# Mutating a minibinder against a DUF2158 domain-containing protein

The target was a DUF2158 domain-containing protein from Cytophagales.

Target sequence: MTTETLFREGDEVVVKSARNPIPMIVRQVYLNQPNNSVKYKCSWQLFDGRISNTIYDHADLEFVIPSNQG

Starting binder: MSALSRRRRRLRRLRRILRVYRRFQKIIRRVFRRGKRLYRKYLASSEGLSPYENIRAIFRILKASASDKDVRRAFNRMKRIARDAGVFDDHANV

Predicted starting complex, target first:
Amino acid sequence: MTTETLFREGDEVVVKSARNPIPMIVRQVYLNQPNNSVKYKCSWQLFDGRISNTIYDHADLEFVIPSNQG
Amino acid sequence: MSALSRRRRRLRRLRRILRVYRRFQKIIRRVFRRGKRLYRKYLASSEGLSPYENIRAIFRILKASASDKDVRRAFNRMKRIARDAGVFDDHANV
Repeated sequence: MTTETLFREGDEVVVKSARNPIPMIVRQVYLNQPNNSVKYKCSWQLFDGRISNTIYDHADLEFVIPSNQG
Repeated sequence: MSALSRRRRRLRRLRRILRVYRRFQKIIRRVFRRGKRLYRKYLASSEGLSPYENIRAIFRILKASASDKDVRRAFNRMKRIARDAGVFDDHANV
């Protein structure tokens, strides 16, 4: 079980490992996964303007702008 | 380096990435208007892809069709933009 705060619908996220991250919006949170894993449906705009979605594990994502307040 | 400075640097990089992505969209839209066959290839390959995979796919599709002069010009322009900005340049070497 992770103690980290979950992303919520509307959050702006990027893939942690992406060299050139493209911001995405969390559209849906999937909680009922095996191993207490959490998955997220994230959307972005394709080159032709269509909206596309990809599902990511919690561990793959981070906020577009880290919210660390000093 | 402070947390504020790291955040500002990250924002500048993200803005640069988005500017480049929007330039690619403009170039690609023009190519797709003139090449319905190329657009169909993109449609067939674009569903379910991550942003990274989508960028890789478009570079590969353009390279594969670069016998067409307009496609080759677009491909070369996108490569130059990527190289100059330091963004997506690993995809440009496909």

All structures and binding outcomes described here were computed rather than measured.

## Step 1: R10K+I28V

In the binder's first helix, R10 formed a salt bridge with target E62 and hydrogen-bonded to the target backbone at F63 and V64, while I28 rested on target F47. The predicted interface after R10K+I28V was about as stable as before, so the starting design stayed.

K10 kept the salt bridge without the backbone bonds, and V28 still reached target F47. New hydrogen bonds from binder Q25 and R29 may have offset the loss.

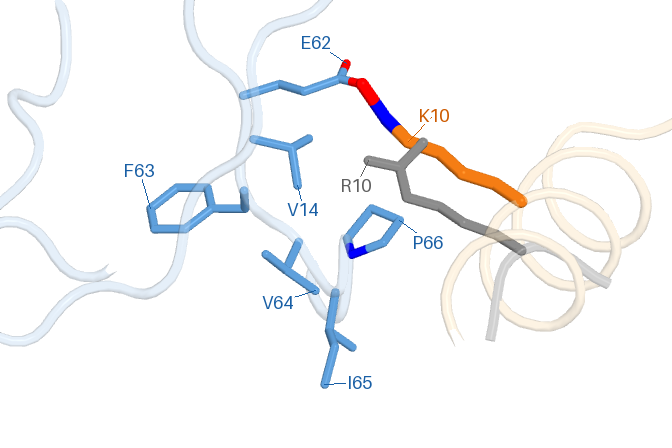
R10K near target E62, F63 and V64, with the old side chain gray, the new one orange and target residues blue. In every panel, a dashed line is a polar contact in that particular model; only those that persist from model to model count as bonds in the text.

## Step 2: P51E+V87I

Binder P51, in the third helix, sat against target I22, M24 and W44, and the binder's loop residue V87 touched target N20. With P51E+V87I, the modelled association was strongly disfavored relative to the starting design, and the pair was dropped.

No reliable bound arrangement emerged. A charge pressed against a hydrophobic patch was a likely cause, although V87I could have contributed.

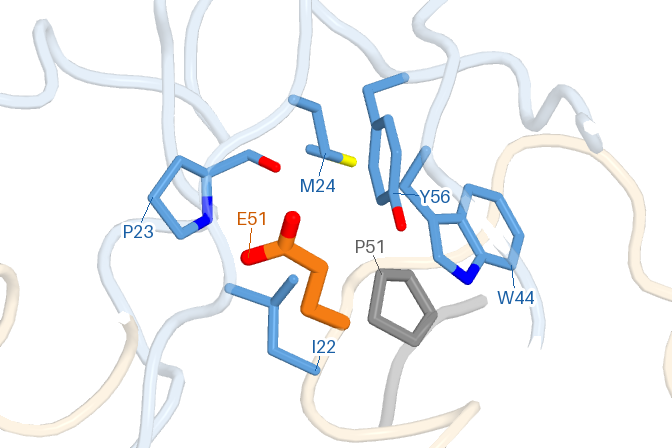
P51E overlaid on the earlier design's pose, beside target I22, M24 and W44.

## Step 3: L18E+I55V

L18 in the binder's first helix contacted target P23, and I55 in its third helix contacted target I22 and F47. Much weaker binding was computed for L18E+I55V, so the starting design remained.

The binder could not be placed with confidence. Charging a nonpolar contact seemed more disruptive than shortening isoleucine, but this step did not separate the two.

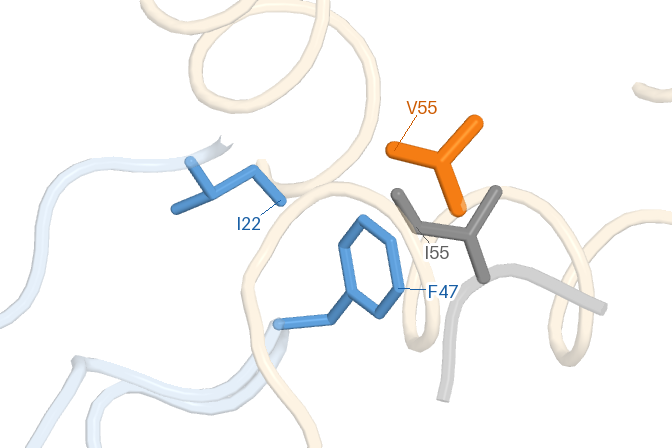
I55V superimposed on the earlier design's pose, with target I22 and F47.

## Step 4: R10Y+Y21V

Binder R10 paired with target E62. Farther along the first helix, Y21 lay against target I22 and F47 and hydrogen-bonded to the backbone of target Q45. R10Y+Y21V was predicted to be a severely compromised binder compared with the start and was discarded.

There was no dependable complex to inspect. Removing a salt bridge and a large aromatic contact together may have loosened two parts of the interface at once.

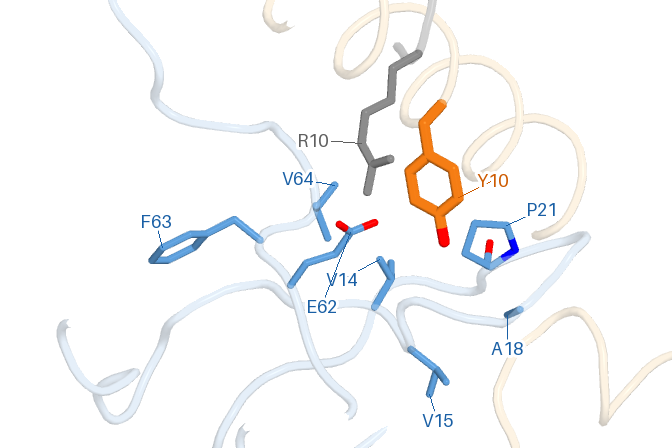
R10Y placed on the earlier design's pose, near target E62, F63 and V64.

## Step 5: Y52E+I58L

In the binder's third helix, Y52 had no consistent target contact, and I58 touched target F47. The sequence containing Y52E+I58L was predicted to bind more tightly and became the best design so far.

E52 settled against target A18 and R19, hydrogen-bonding to the target's R19 and N20 backbone and its N20 side chain. L58 kept the contact with target F47. Carboxylates accept hydrogen bonds well, so the new network plausibly explained the gain, though neither mutation was tried alone.

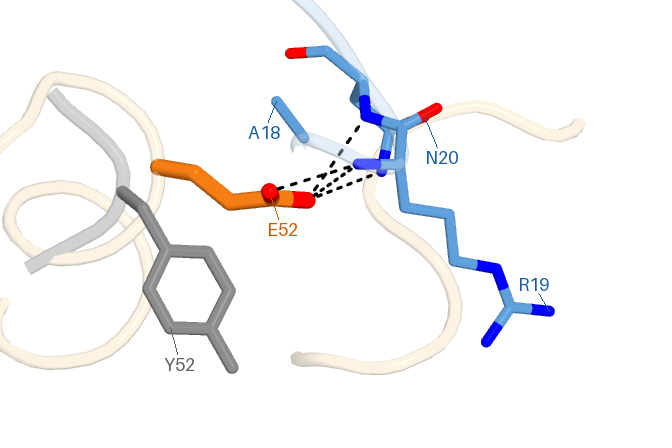
Y52E beside target A18, R19 and N20.

## Step 6: R10Y+E52Q

Binder R10 still paired with target E62, and binder E52 held the target's A18–N20 loop. The modelled interface after R10Y+E52Q was less stable than that of the best design so far, and neither mutation was kept.

Y10 touched target V64 and P66 and retained a backbone bond, but lost the salt bridge. Q52 hydrogen-bonded only to the backbone of target N20. Losing either charge could have mattered.

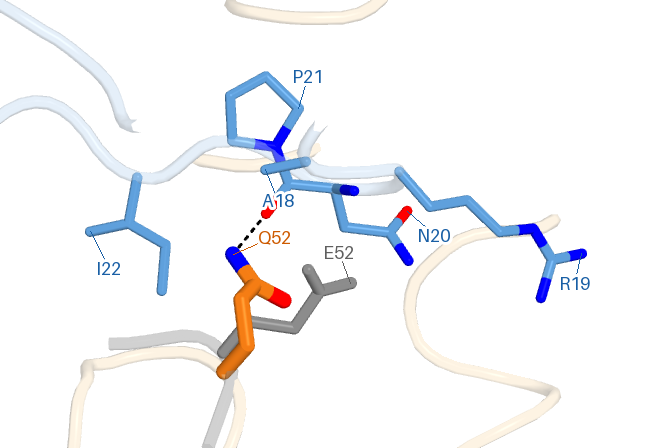
E52Q with target A18, R19 and N20.

## Step 7: I28A+S50G

Binder I28 leaned on target F47, while S50, in the loop before the third helix, only grazed target W44 and Y56. For I28A+S50G, the predicted association was on par with the best design so far, which stayed in place.

A28 scarcely reached target F47, and G50 made only glancing contacts. As in step 1, a smaller residue at binder position 28 seemed tolerable, although opposing effects could have cancelled.

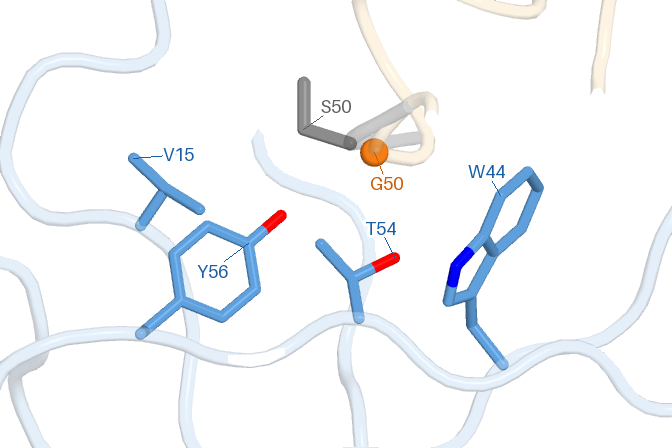
S50G near target W44, T54 and Y56.

## Step 8: L43I+E52R

L43 in the binder's second helix brushed target D48 and R50, and binder E52 hydrogen-bonded to target R19 and N20. Computed binding for L43I+E52R was far weaker than for the best design so far, and the pair was rejected.

I43 rested against target R50, but R52 found no lasting contact. Arginine could not replace glutamate as a hydrogen-bond acceptor and may also have been repelled by target R19.

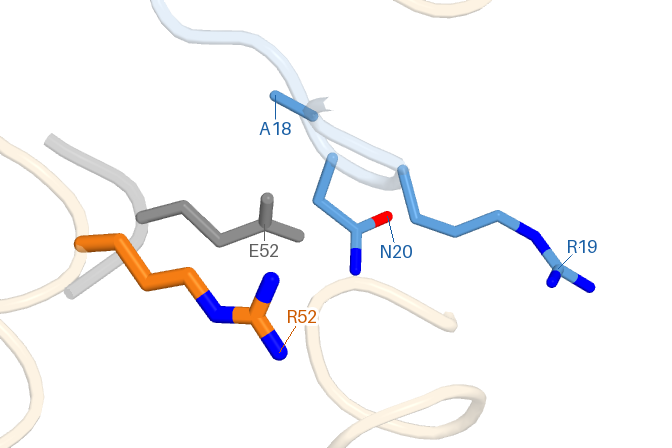
E52R alongside target A18, R19 and N20.

## Step 9: F24M+S50G

F24 in the binder's first helix lay on target F47, and binder S50 skimmed target W44 and Y56. F24M+S50G behaved as an improved binder in the prediction and became the best design so far.

Binder M24 kept the contact with target F47, and G50 remained peripheral. Binder R29 and F32 now reached target D48, although some hydrogen bonds to target N20 disappeared. Flexible methionine, perhaps helped by glycine, may have let the helix settle differently.

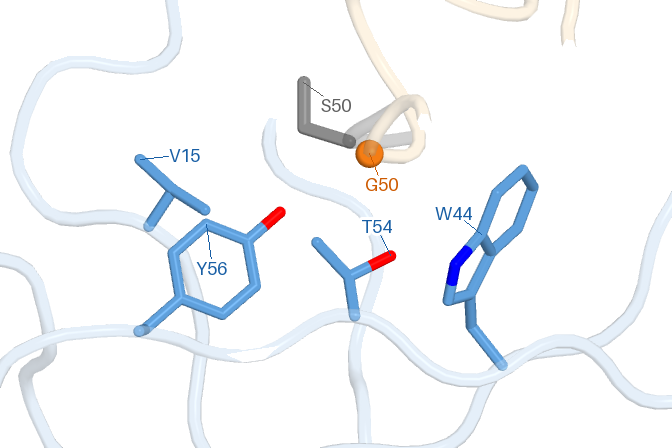
S50G with target V15, W44, T54 and Y56.

## Step 10: R29Q+P51Y

R29 in the binder's first helix touched target D48, and binder P51 fitted against target I22, M24 and W44. The interface after R29Q+P51Y was predicted to be far less stable, leaving the best design so far unchanged.

No trustworthy bound structure resulted. Both variants replacing P51 had now fared this way, suggesting that the site suited a compact, nonpolar residue or needed proline's constrained backbone.

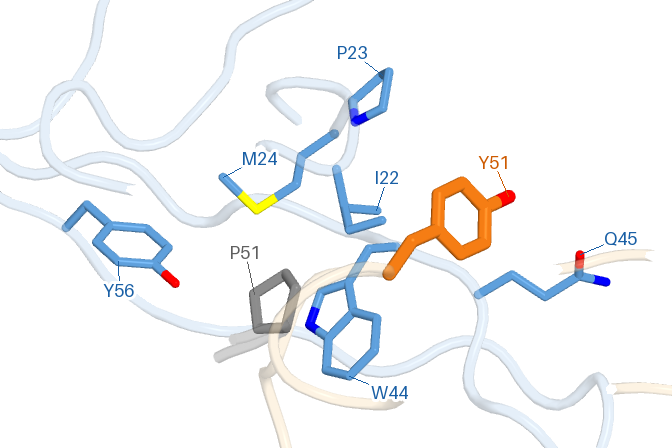
P51Y overlaid on the earlier design's pose, near target I22, M24 and W44.

## Step 11: R10F+N54L

Binder R10 bonded to target E62, F63 and V64, and N54 in the third helix touched target W44. With R10F+N54L, the computed association was disfavored relative to the best design so far, and both mutations were dropped.

L54 still met target W44, but F10 made only faint contact with target V14 and V64. Binder L11 and M24 also lost their contacts. Phenylalanine's inability to replace arginine's polar bonds was a plausible cause.

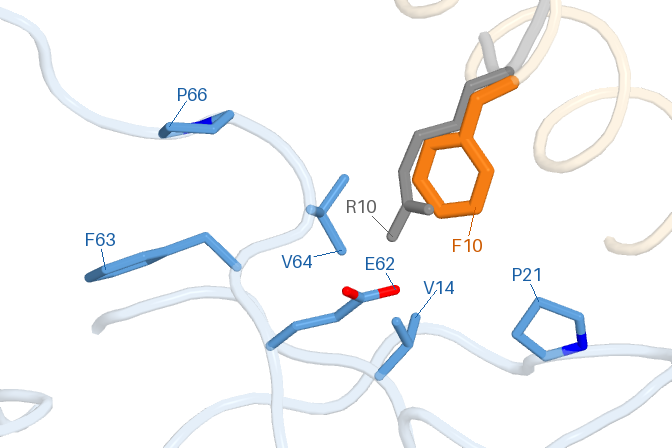
R10F near target V14, E62 and V64.

## Step 12: R29Q+I55V

Binder R29 rested on target D48, and binder I55 on target F47. Tighter binding was computed for R29Q+I55V, making it the best design so far.

Both contacts persisted, and Q29 added a hydrogen bond to the backbone of target F47. Binder E52 also regained bonds to target N20, perhaps because the smaller valine let the third helix shift. In hindsight, this pointed to L18E and P51Y as the likelier problems in steps 3 and 10.

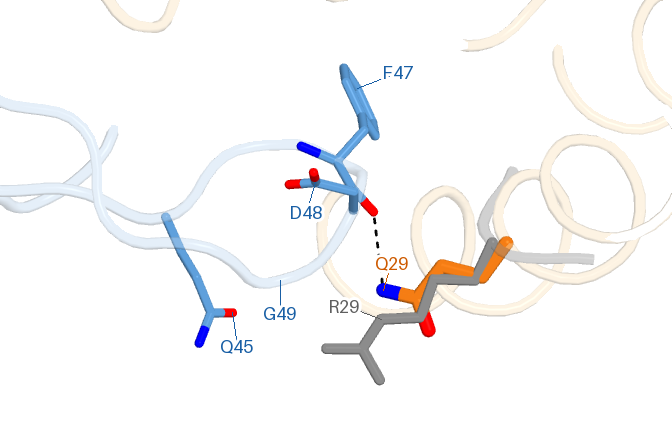
R29Q beside target F47 and D48.

## Step 13: Y21K+S65N

Binder Y21 contacted target I22 and F47 and the backbone of target Q45, whereas S65 in the third helix had no regular partner on the target. Y21K+S65N was modelled as a poorer binder than the best design so far and was not kept.

K21 still touched target I22 and F47 but lost the backbone hydrogen bond, and N65 remained uninvolved. Binder Q25, F32 and N54 lost contacts too. Together with step 4, this suggested that tyrosine's ring and hydroxyl helped organize the region.

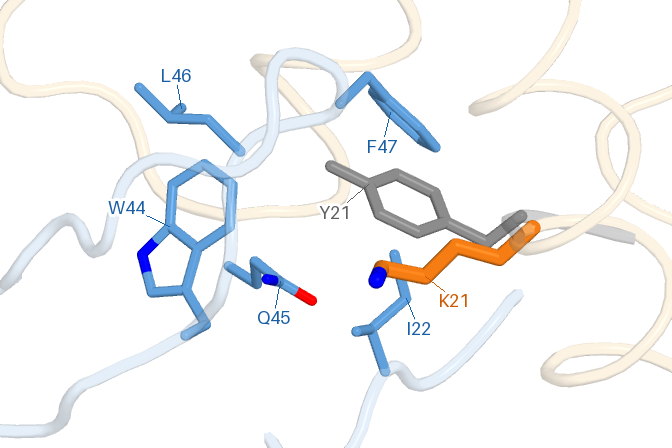
Y21K with target I22, Q45 and F47.

## Step 14: N54D+D90N

Binder N54 touched target W44 and F47, while D90, near the binder's C-terminus, formed a salt bridge with target R19. The sequence containing N54D+D90N was predicted to bind more loosely than the best design so far and was set aside.

D54 retained only target W44. N90 still touched target R19 but traded the salt bridge for a hydrogen bond to target N20. Either the lost charge pair or the new charge beside aromatic rings could have been responsible.

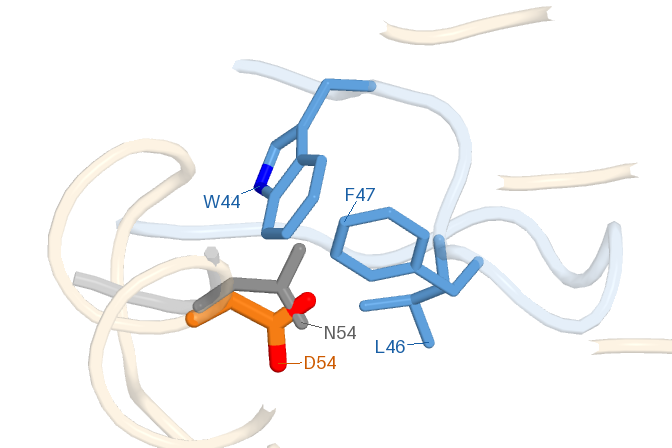
N54D near target W44, L46 and F47.

## Step 15: E52H+N54W

Binder E52 gripped the target's A18–N20 loop, and binder N54 lay against target W44 and F47. The computed interface after E52H+N54W was much less stable, so the best design so far stood.

H52 touched only target V15, while W54 spread across target W44, L46 and F47. The wider packing apparently could not make up for the lost glutamate network, and tryptophan's bulk may itself have displaced the helix.

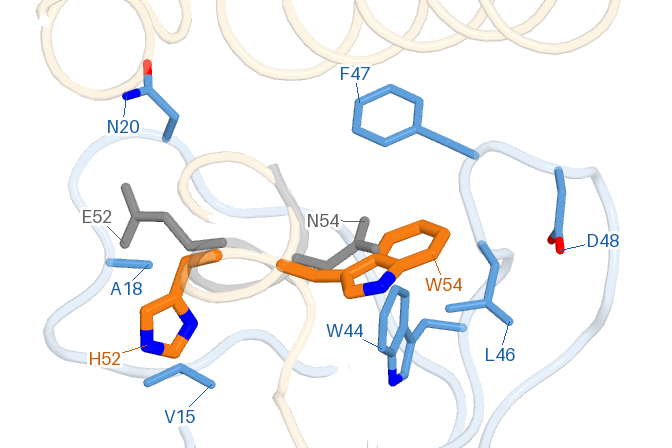
E52H+N54W with target V15, N20, W44, L46 and F47.

## Step 16: S46E+F88I

S46 in the binder's second helix hardly reached target L46. The binder's loop residue F88 covered target N20 and I22 and hydrogen-bonded to that asparagine through its backbone. The predicted association for S46E+F88I was disfavored relative to the best design so far, and the pair was dropped.

E46 gained packing with target L46 and a salt bridge with target R50. However, I88 merely grazed target N20, and binder E52 and N54 lost contacts. Reduced support around the target's N20 loop probably outweighed the new charge pair.

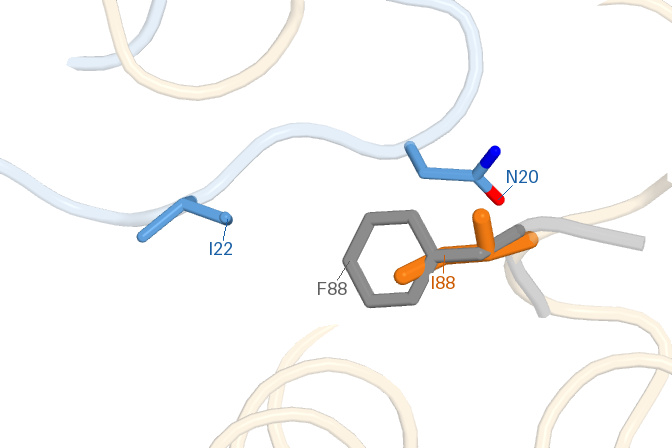
F88I beside target N20 and I22.

## Overall best: F24M+R29Q+S50G+Y52E+I55V+I58L

The best design came from step 12 and included the mutations from steps 5 and 9. It was predicted to bind far better than the start, with a confidently modelled interface.

Final binder: MSALSRRRRRLRRLRRILRVYRRMQKIIQRVFRRGKRLYRKYLASSEGLGPEENVRALFRILKASASDKDVRRAFNRMKRIARDAGVFDDHANV

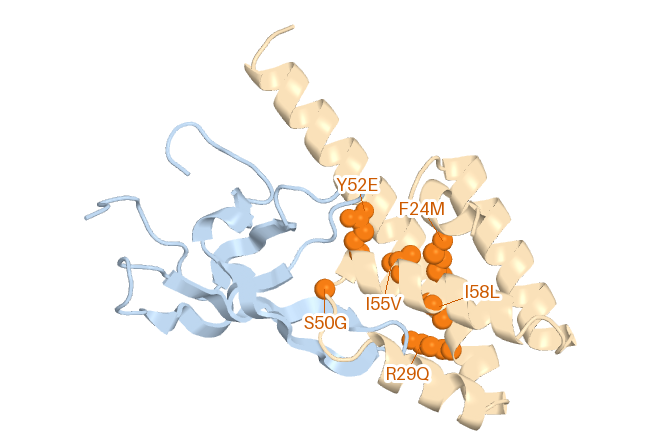
The whole final complex, with the target pale blue, the binder pale orange and side chains that differ from the start as orange spheres.

## What the predictions favored

The predictions favored surrounding target F47 with largely nonpolar side chains: binder Y21, M24, I28, Y42, V55 and L58. Binder Y21, Q25, Q29 and Y42 also hydrogen-bonded to the nearby target backbone. Binder positions 24, 28, 55 and 58 accepted other nonpolar residues, whereas both variants replacing Y21 lost ground.

At the target's A18–N20 loop, the favored binder had glutamate at 52, an aromatic ring at 88 and aspartate at 90. It also kept proline at 51 against target I22, M24 and W44, and a positive charge at 10, where arginine or lysine could pair with target E62.

Because mutations came in pairs, individual effects remained inferences. With that caveat, the predictions argued against removing the binder's charge at 10 or 90, replacing Y21, P51, E52 or F88, putting an acid at 18, or exchanging N54 for an acidic or bulkier hydrophobic residue.